# Nanobody variants against a Streptomyces carrier domain-containing protein

The target was a carrier domain-containing protein from Streptomyces.

Target sequence: MHSDRSGHVGPWEQRFEDLVLGVLPQHSRHAPLDPALDLKTAGLDSMATVELLVRLEEAYGVDFPDATLSGETFATPAALWRVLAAQRADDAVTSEGEPTCAS

Starting nanobody, numbered sequentially along the chain: QGQLVESGGGLVQPGGSLRLSCADAGSTFETLMSAWYRQAPGKERELVARIDGLGDTRYADFVKGRFTISRDNAKSTLYLQMNSLKPEDTAMYYCARLYFVDGDMYWYWGQGTRVTVSA

A model of the two together, with the target as the first chain:
Amino acid sequence: MHSDRSGHVGPWEQRFEDLVLGVLPQHSRHAPLDPALDLKTAGLDSMATVELLVRLEEAYGVDFPDATLSGETFATPAALWRVLAAQRADDAVTSEGEPTCAS
Amino acid sequence: QGQLVESGGGLVQPGGSLRLSCADAGSTFETLMSAWYRQAPGKERELVARIDGLGDTRYADFVKGRFTISRDNAKSTLYLQMNSLKPEDTAMYYCARLYFVDGDMYWYWGQGTRVTVSA
């Protein structure tokens, strides 16, 4: 009930958890999704990474800034959610706030 | 890590067409995403089009069907077909690729090719 239960322990909603687990191999699909799970070790390969990125952008109506598309962002569910949540907040305000520099 | 070389820019009249190319010399890394960005004088760099490793494409709203991104994996080359060009499309156009290497991701950028649309 306190917004952090229904099959997940992170700050995210069930939809995020389903999307992340859905791109992982079956043997890694353990609910609740551990915020600290090492996604690379859990089986997040290049194809799964692209699929997850696209599905998150579609589901949440955001575009991840190119500067955020890094191994650090996709290292754990917590890291990925932090970036996604920041994009949702920016989209609610103006959504053109992507920094101009790619580094 | 690859080197990205753009070509195909130039001066063209409104309504004209150009085809931009971006070659990745010698890289064998998996590409998660390839994209074209542009930057007009005095403005921030903005996405024009991207294509991911699954072949799915996305376009900025201002494209409105005028541009098509594509790739030739055998030649490791990314293309942007630009039709119905307008003066507002005048900008430096940059190729960018997001490579996937052992769980890490790296963006690489080309030097850019200039497109000028002028009567």

All structures and effects described here are computed predictions, and none was tested in the laboratory.

## CDR3 beside target S46

Variant 1 carried F100W in CDR3 and was predicted to bind far better than the starting design. The phenylalanine had rested against target D45 and S46. Tryptophan kept these contacts and also reached target T49, suggesting that its larger ring covered the surface more fully. Elsewhere, binder R58 gained a hydrogen bond to the backbone of target V62. This variant became the parent.

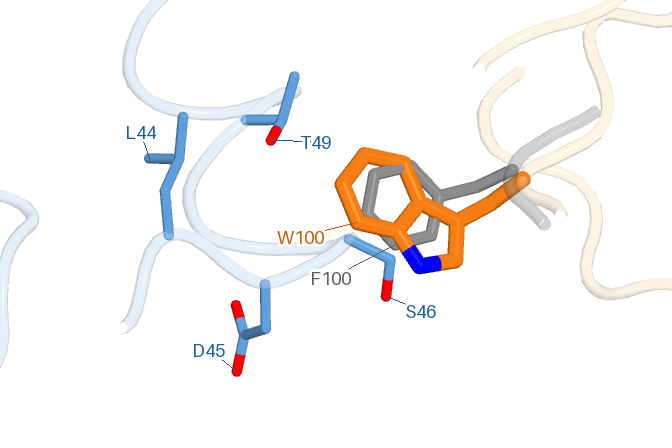
F100W beside target L44, D45, S46 and T49, with the old side chain in gray, the new one in orange and target residues in blue. The close-ups each come from a single predicted structure, whose polar contacts are dashed; the text follows the consensus of the predictions, so the two can differ.

## CDR1 and CDR2 along the target's M47 to D63 stretch

Variant 2 combined M33I in CDR1 with R58K in CDR2, and predicted affinity rose. The methionine had only grazed target L53, while isoleucine lightly touched L69 as well. Lysine preserved the salt bridges to target E57 and D63, but gave up arginine's packing against E57 and its hydrogen bond to the V62 backbone. These contacts did not clearly explain the gain, and neither mutation could be credited alone. Both were carried forward.

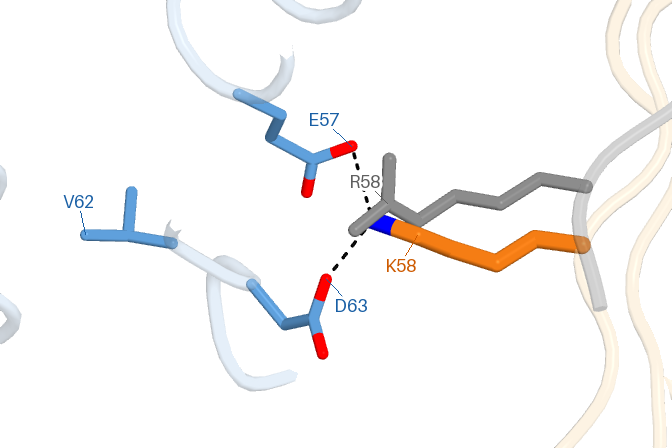
R58K with target E57, V62 and D63.

Variant 3, G53I in CDR2, outperformed the parent in silico. Glycine, which has no side chain, had scarcely reached target M47 and V50, whereas isoleucine settled against both. Covering these hydrophobic helix residues probably accounted for the gain, and the variant became the new parent.

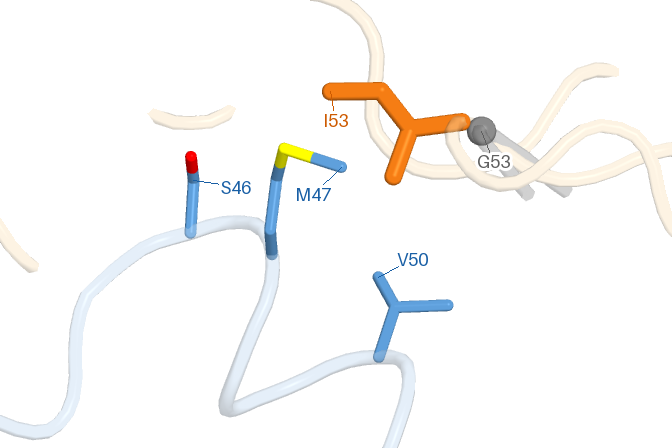
G53I with target S46, M47 and V50.

Variant 4 introduced D52T in CDR2, which was predicted to be harmless but no improvement. Threonine lay against target V50 just as aspartate had. Binder Y37 gained a hydrogen bond to target D66, and binder D56 met target V54 but also approached the like charge of target E58. These effects may have cancelled, and the parent was kept.

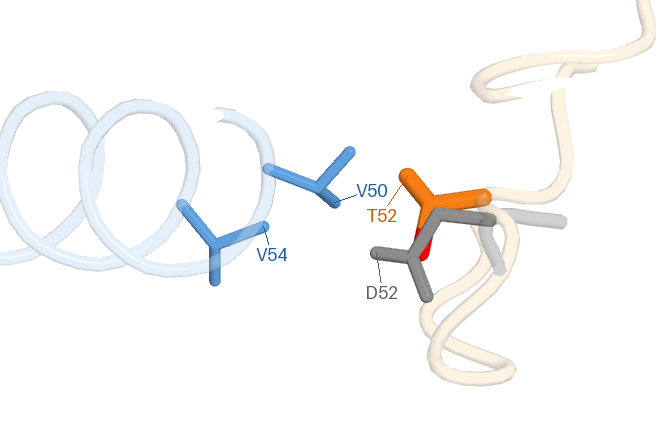
D52T with target V50 and V54.

## CDR1 and the C-terminal half of CDR3

Variant 5 paired L32N in CDR1 with D104S in CDR3 and was expected to be a much weaker binder. In the parent, the leucine sat against target S46 and V50, while the aspartate only brushed target G71. The variant could not be placed reliably on the target, so its contacts were unknown. A polar amide may be a poor partner for V50, but D104S could also have contributed. Neither mutation was kept.

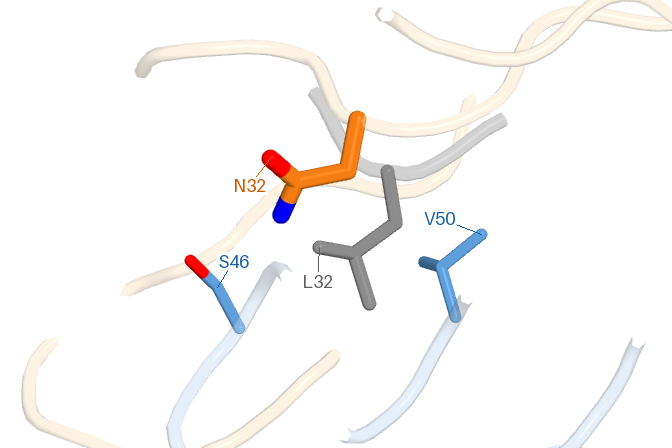
L32N laid onto the parent's pose, with target S46 and V50.

With W107H in CDR3, variant 6 showed a steep fall in predicted affinity and was set aside. The tryptophan had lain against target D66 and formed a hydrogen bond to its backbone. Histidine can also donate a hydrogen bond, but no dependable model of this complex emerged. Its smaller, more polar ring may have offered too little packing surface.

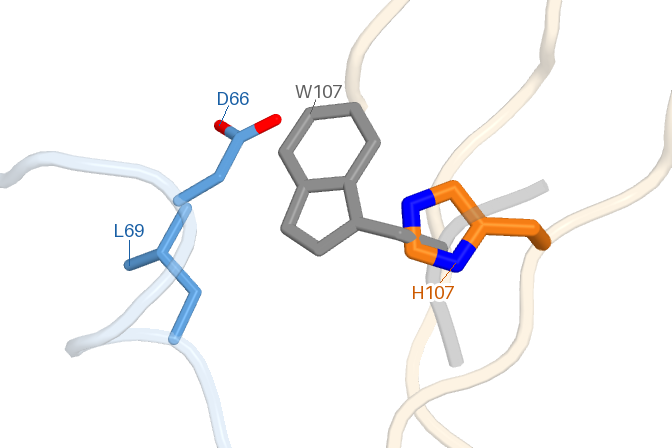
W107H with target D66 and L69.

Variant 7, G103D in CDR3, was predicted to bind about as well as the parent, which stayed in place. Glycine and aspartate each made only glancing contact with target K40, so the new charge did not yield a salt bridge. Binder W100 gained contact with that lysine, while binder D102 lost its backbone hydrogen bond to it and binder M105 drew away from target T49. The exchange appeared to be roughly even.

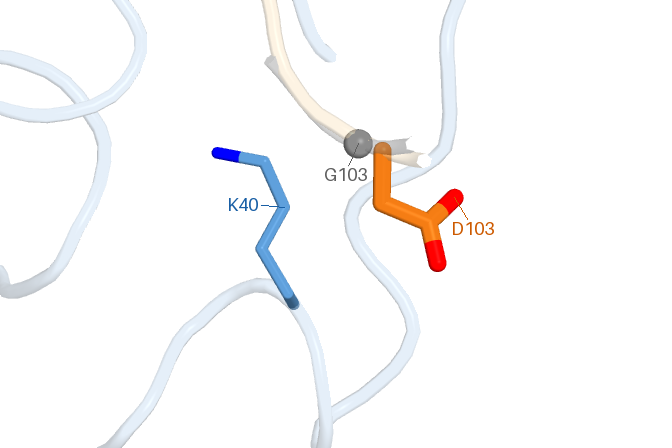
G103D with target K40.

Variant 8 carried W107Y and greatly underperformed the parent in silico. The nanobody shifted on the target, leaving the tyrosine against target P99 and without tryptophan's hold on D66. Binder L54, L98 and W100 lost their contacts with target E51, L69 and T49, respectively. This suggested that the tryptophan helped to position the wider interface, and it was retained.

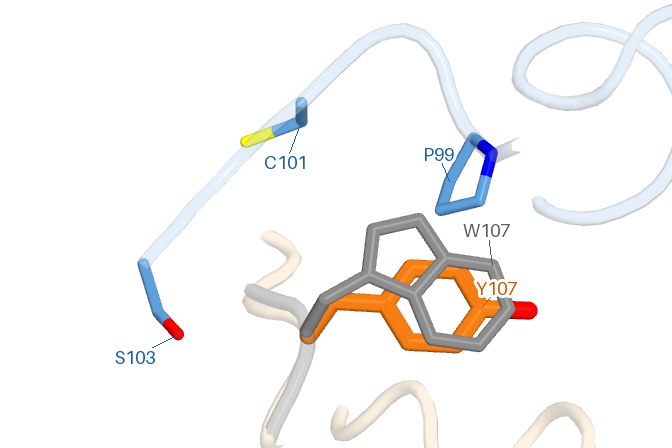
W107Y with target P99, C101 and S103, the parent binder being laid onto the new pose.

Variant 9 joined L32H in CDR1 to D102Q in CDR3, a combination predicted to be very harmful. The leucine had contacted target S46 and V50, and the aspartate had made a backbone hydrogen bond to target K40. The new binding arrangement was too uncertain to interpret. Because a backbone bond need not depend on the side chain, losing the hydrophobic leucine seemed the likelier cause, although the mutations were not separated. Both were dropped.

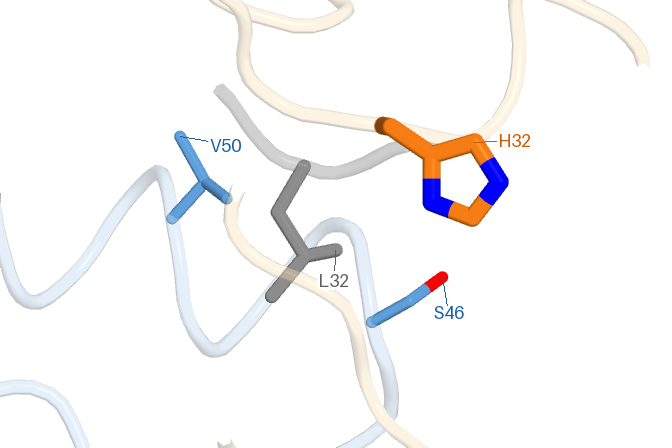
L32H superimposed on the parent's pose, with target S46 and V50.

## The surface around target S46 and T49

Variant 10 reversed the earlier CDR3 mutation with W100F and was predicted to bind worse. Phenylalanine still met target D45 and S46 but fell short of T49. This supported the inference that tryptophan's longer reach was useful, and the parent kept it.

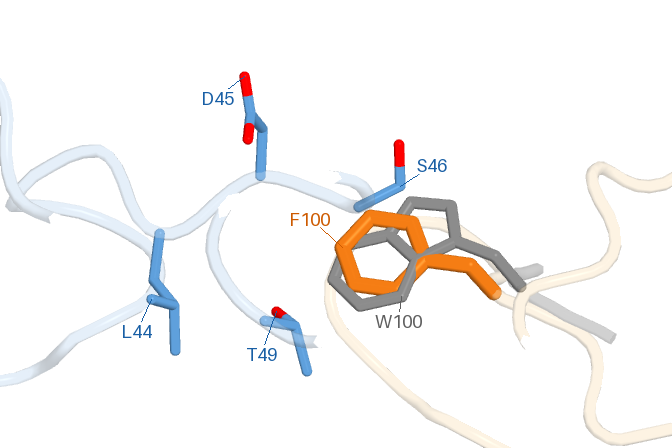
W100F with target L44, D45, S46 and T49.

In variant 11, E30D and L32V shortened two CDR1 side chains, and predicted affinity fell sharply. Aspartate preserved glutamate's hydrogen bond to target S46, but valine only skimmed S46 and V50, where leucine had fitted closely. Target D66 exchanged a salt bridge with binder R45 for one with binder R50 and gained a hydrogen bond from binder Y37. Binder M105 also lost contact with target L69. Looser hydrophobic packing was a plausible cause, though E30D could not be excluded. The parent was unchanged.

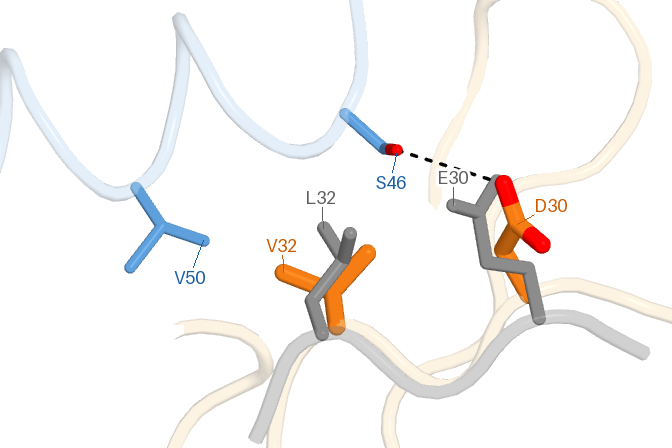
L32V and E30D with target S46 and V50.

Variant 12, with W100Y and W107H in CDR3, was expected to be a far weaker binder and was not adopted. Tyrosine touched target S46 but lost tryptophan's contacts with D45 and T49. Histidine here stayed against target D66 and hydrogen-bonded to the backbones of D66 and L69. Target D66 also gained a hydrogen bond from binder Y37 but lost its salt bridge with binder R45. The new hydrogen bonds apparently could not make up for replacing both large rings.

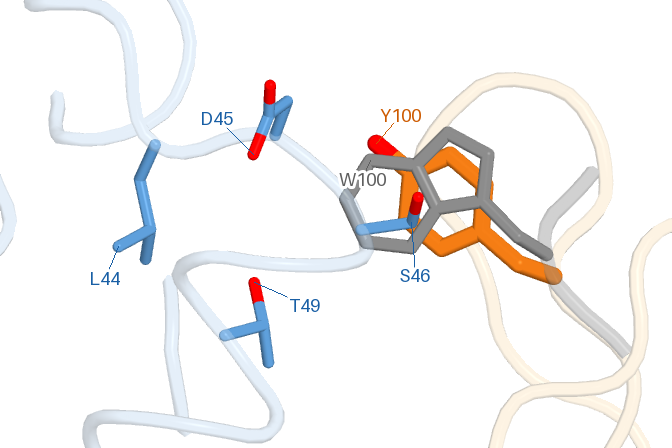
W100Y with target L44, D45, S46 and T49.

## The target's acidic residues E57, D63 and D66

Variant 13 combined K58R in CDR2 with W107F in CDR3 and underperformed by a wide margin in silico. Arginine kept lysine's salt bridges to target E57 and D63, and regained its packing against E57 and its bond to the V62 backbone. Phenylalanine remained against target D66 but lacked the ring NH with which tryptophan had bonded to the backbone. The salt bridge from binder R45 to target D66 also disappeared, as did the hydrogen bond between binder D102 and target K40. Neither mutation was carried forward.

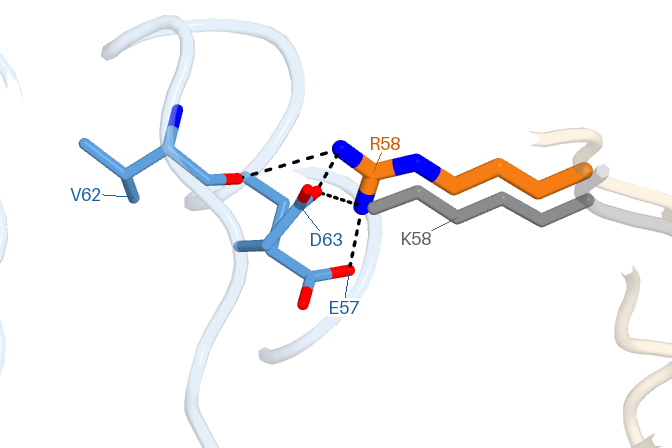
K58R with target E57, V62 and D63.

Variant 14 carried W107F alone and was predicted to bind far worse. The phenyl ring rested on target D66 and A67, again without the backbone hydrogen bond, and binder R50 replaced R45 as the salt-bridge partner of D66. This mutation was therefore enough to cause a large predicted loss without K58R. Taken with the histidine and tyrosine variants, it suggested that the site needed both tryptophan's shape and its well-placed donor. The parent was retained.

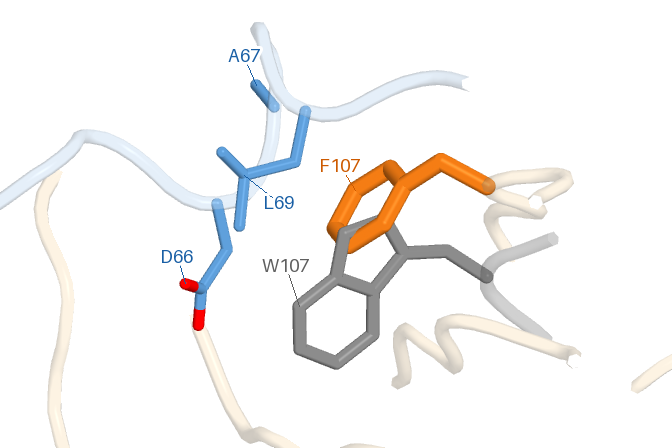
W107F with target D66, A67 and L69.

## The loops facing target V50 and G71

In variant 15, L32F in CDR1 was predicted to be strongly harmful and was discarded. Leucine had fitted against target S46 and V50, but with phenylalanine no reliable placement was found. Hydrophobic character alone thus seemed insufficient. Since the variants containing asparagine, histidine or valine here had also fared poorly, leucine's size and shape probably mattered too.

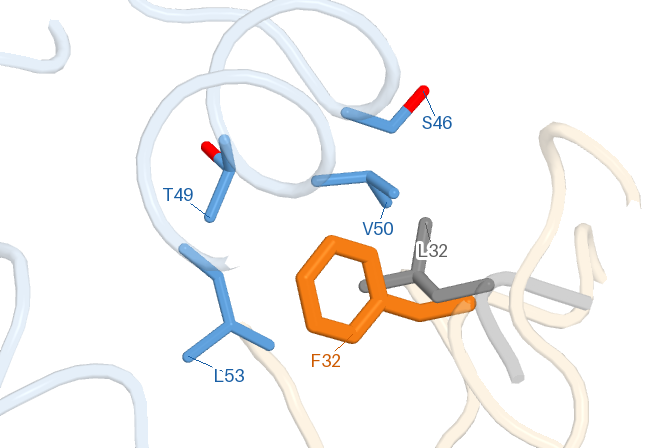
L32F laid onto the parent's pose, with target S46, T49, V50 and L53.

Variant 16 introduced D104N in CDR3, and predicted affinity fell. Aspartate had been in marginal contact with target G71, while asparagine found no consistent partner on the target. Binder M105 also lost its contact with target T49. The direct contacts explained little, although removing the charge may have altered how the loop sat. The mutation was not kept.

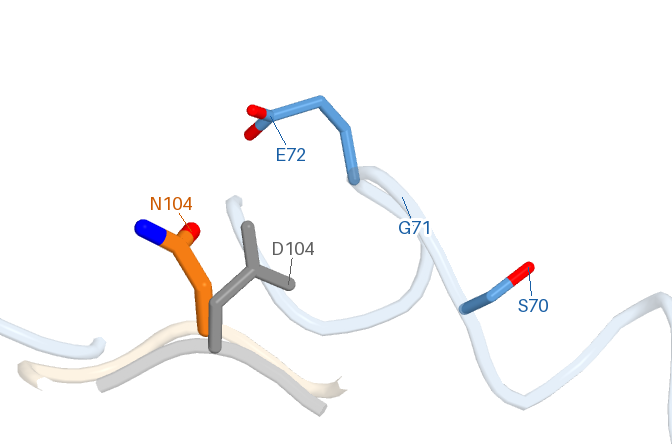
D104N with target S70, G71 and E72.

## The whole interface

The best design was variant 3, which carried M33I, G53I, R58K and F100W. It was predicted to bind far better than the starting nanobody, and its interface was modelled with confidence.

Final sequence: QGQLVESGGGLVQPGGSLRLSCADAGSTFETLISAWYRQAPGKERELVARIDILGDTKYADFVKGRFTISRDNAKSTLYLQMNSLKPEDTAMYYCARLYWVDGDMYWYWGQGTRVTVSA

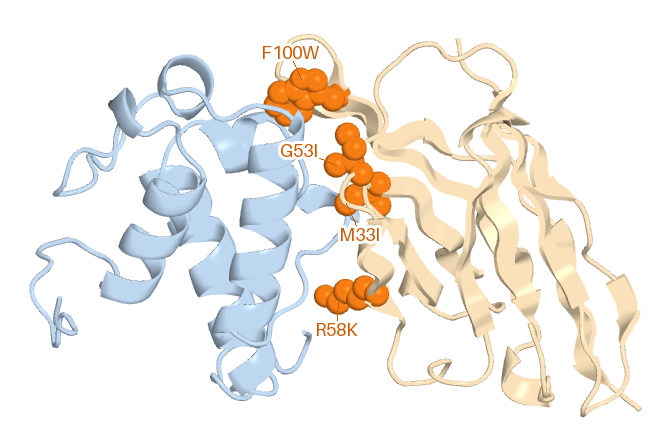
The final complex, with the target in pale blue, the binder in pale orange and side chains that differ from the start as orange spheres.

The predictions favored closely fitted hydrophobic side chains along the target's helical surface at S46, M47, T49 and V50. The binder supplied these through L32, I53, L54 and W100, while its L98 and M105 covered target L69. Target D66 was best served by tryptophan at binder position 107, which combined packing with a backbone hydrogen bond, alongside framework residues Y37, R45 and W109. Positive side chains at binder positions 50 and 58 complemented the acidic patch at target E57 and D63.

Binder positions 52 and 103 tolerated the substitutions tried, without predicted benefit. The models argued against smaller rings at 100 or 107, against neutralizing D104 to asparagine, and against a bulkier residue at 32. Shorter or polar residues at 32 also looked unfavorable, although that evidence came only from paired mutations.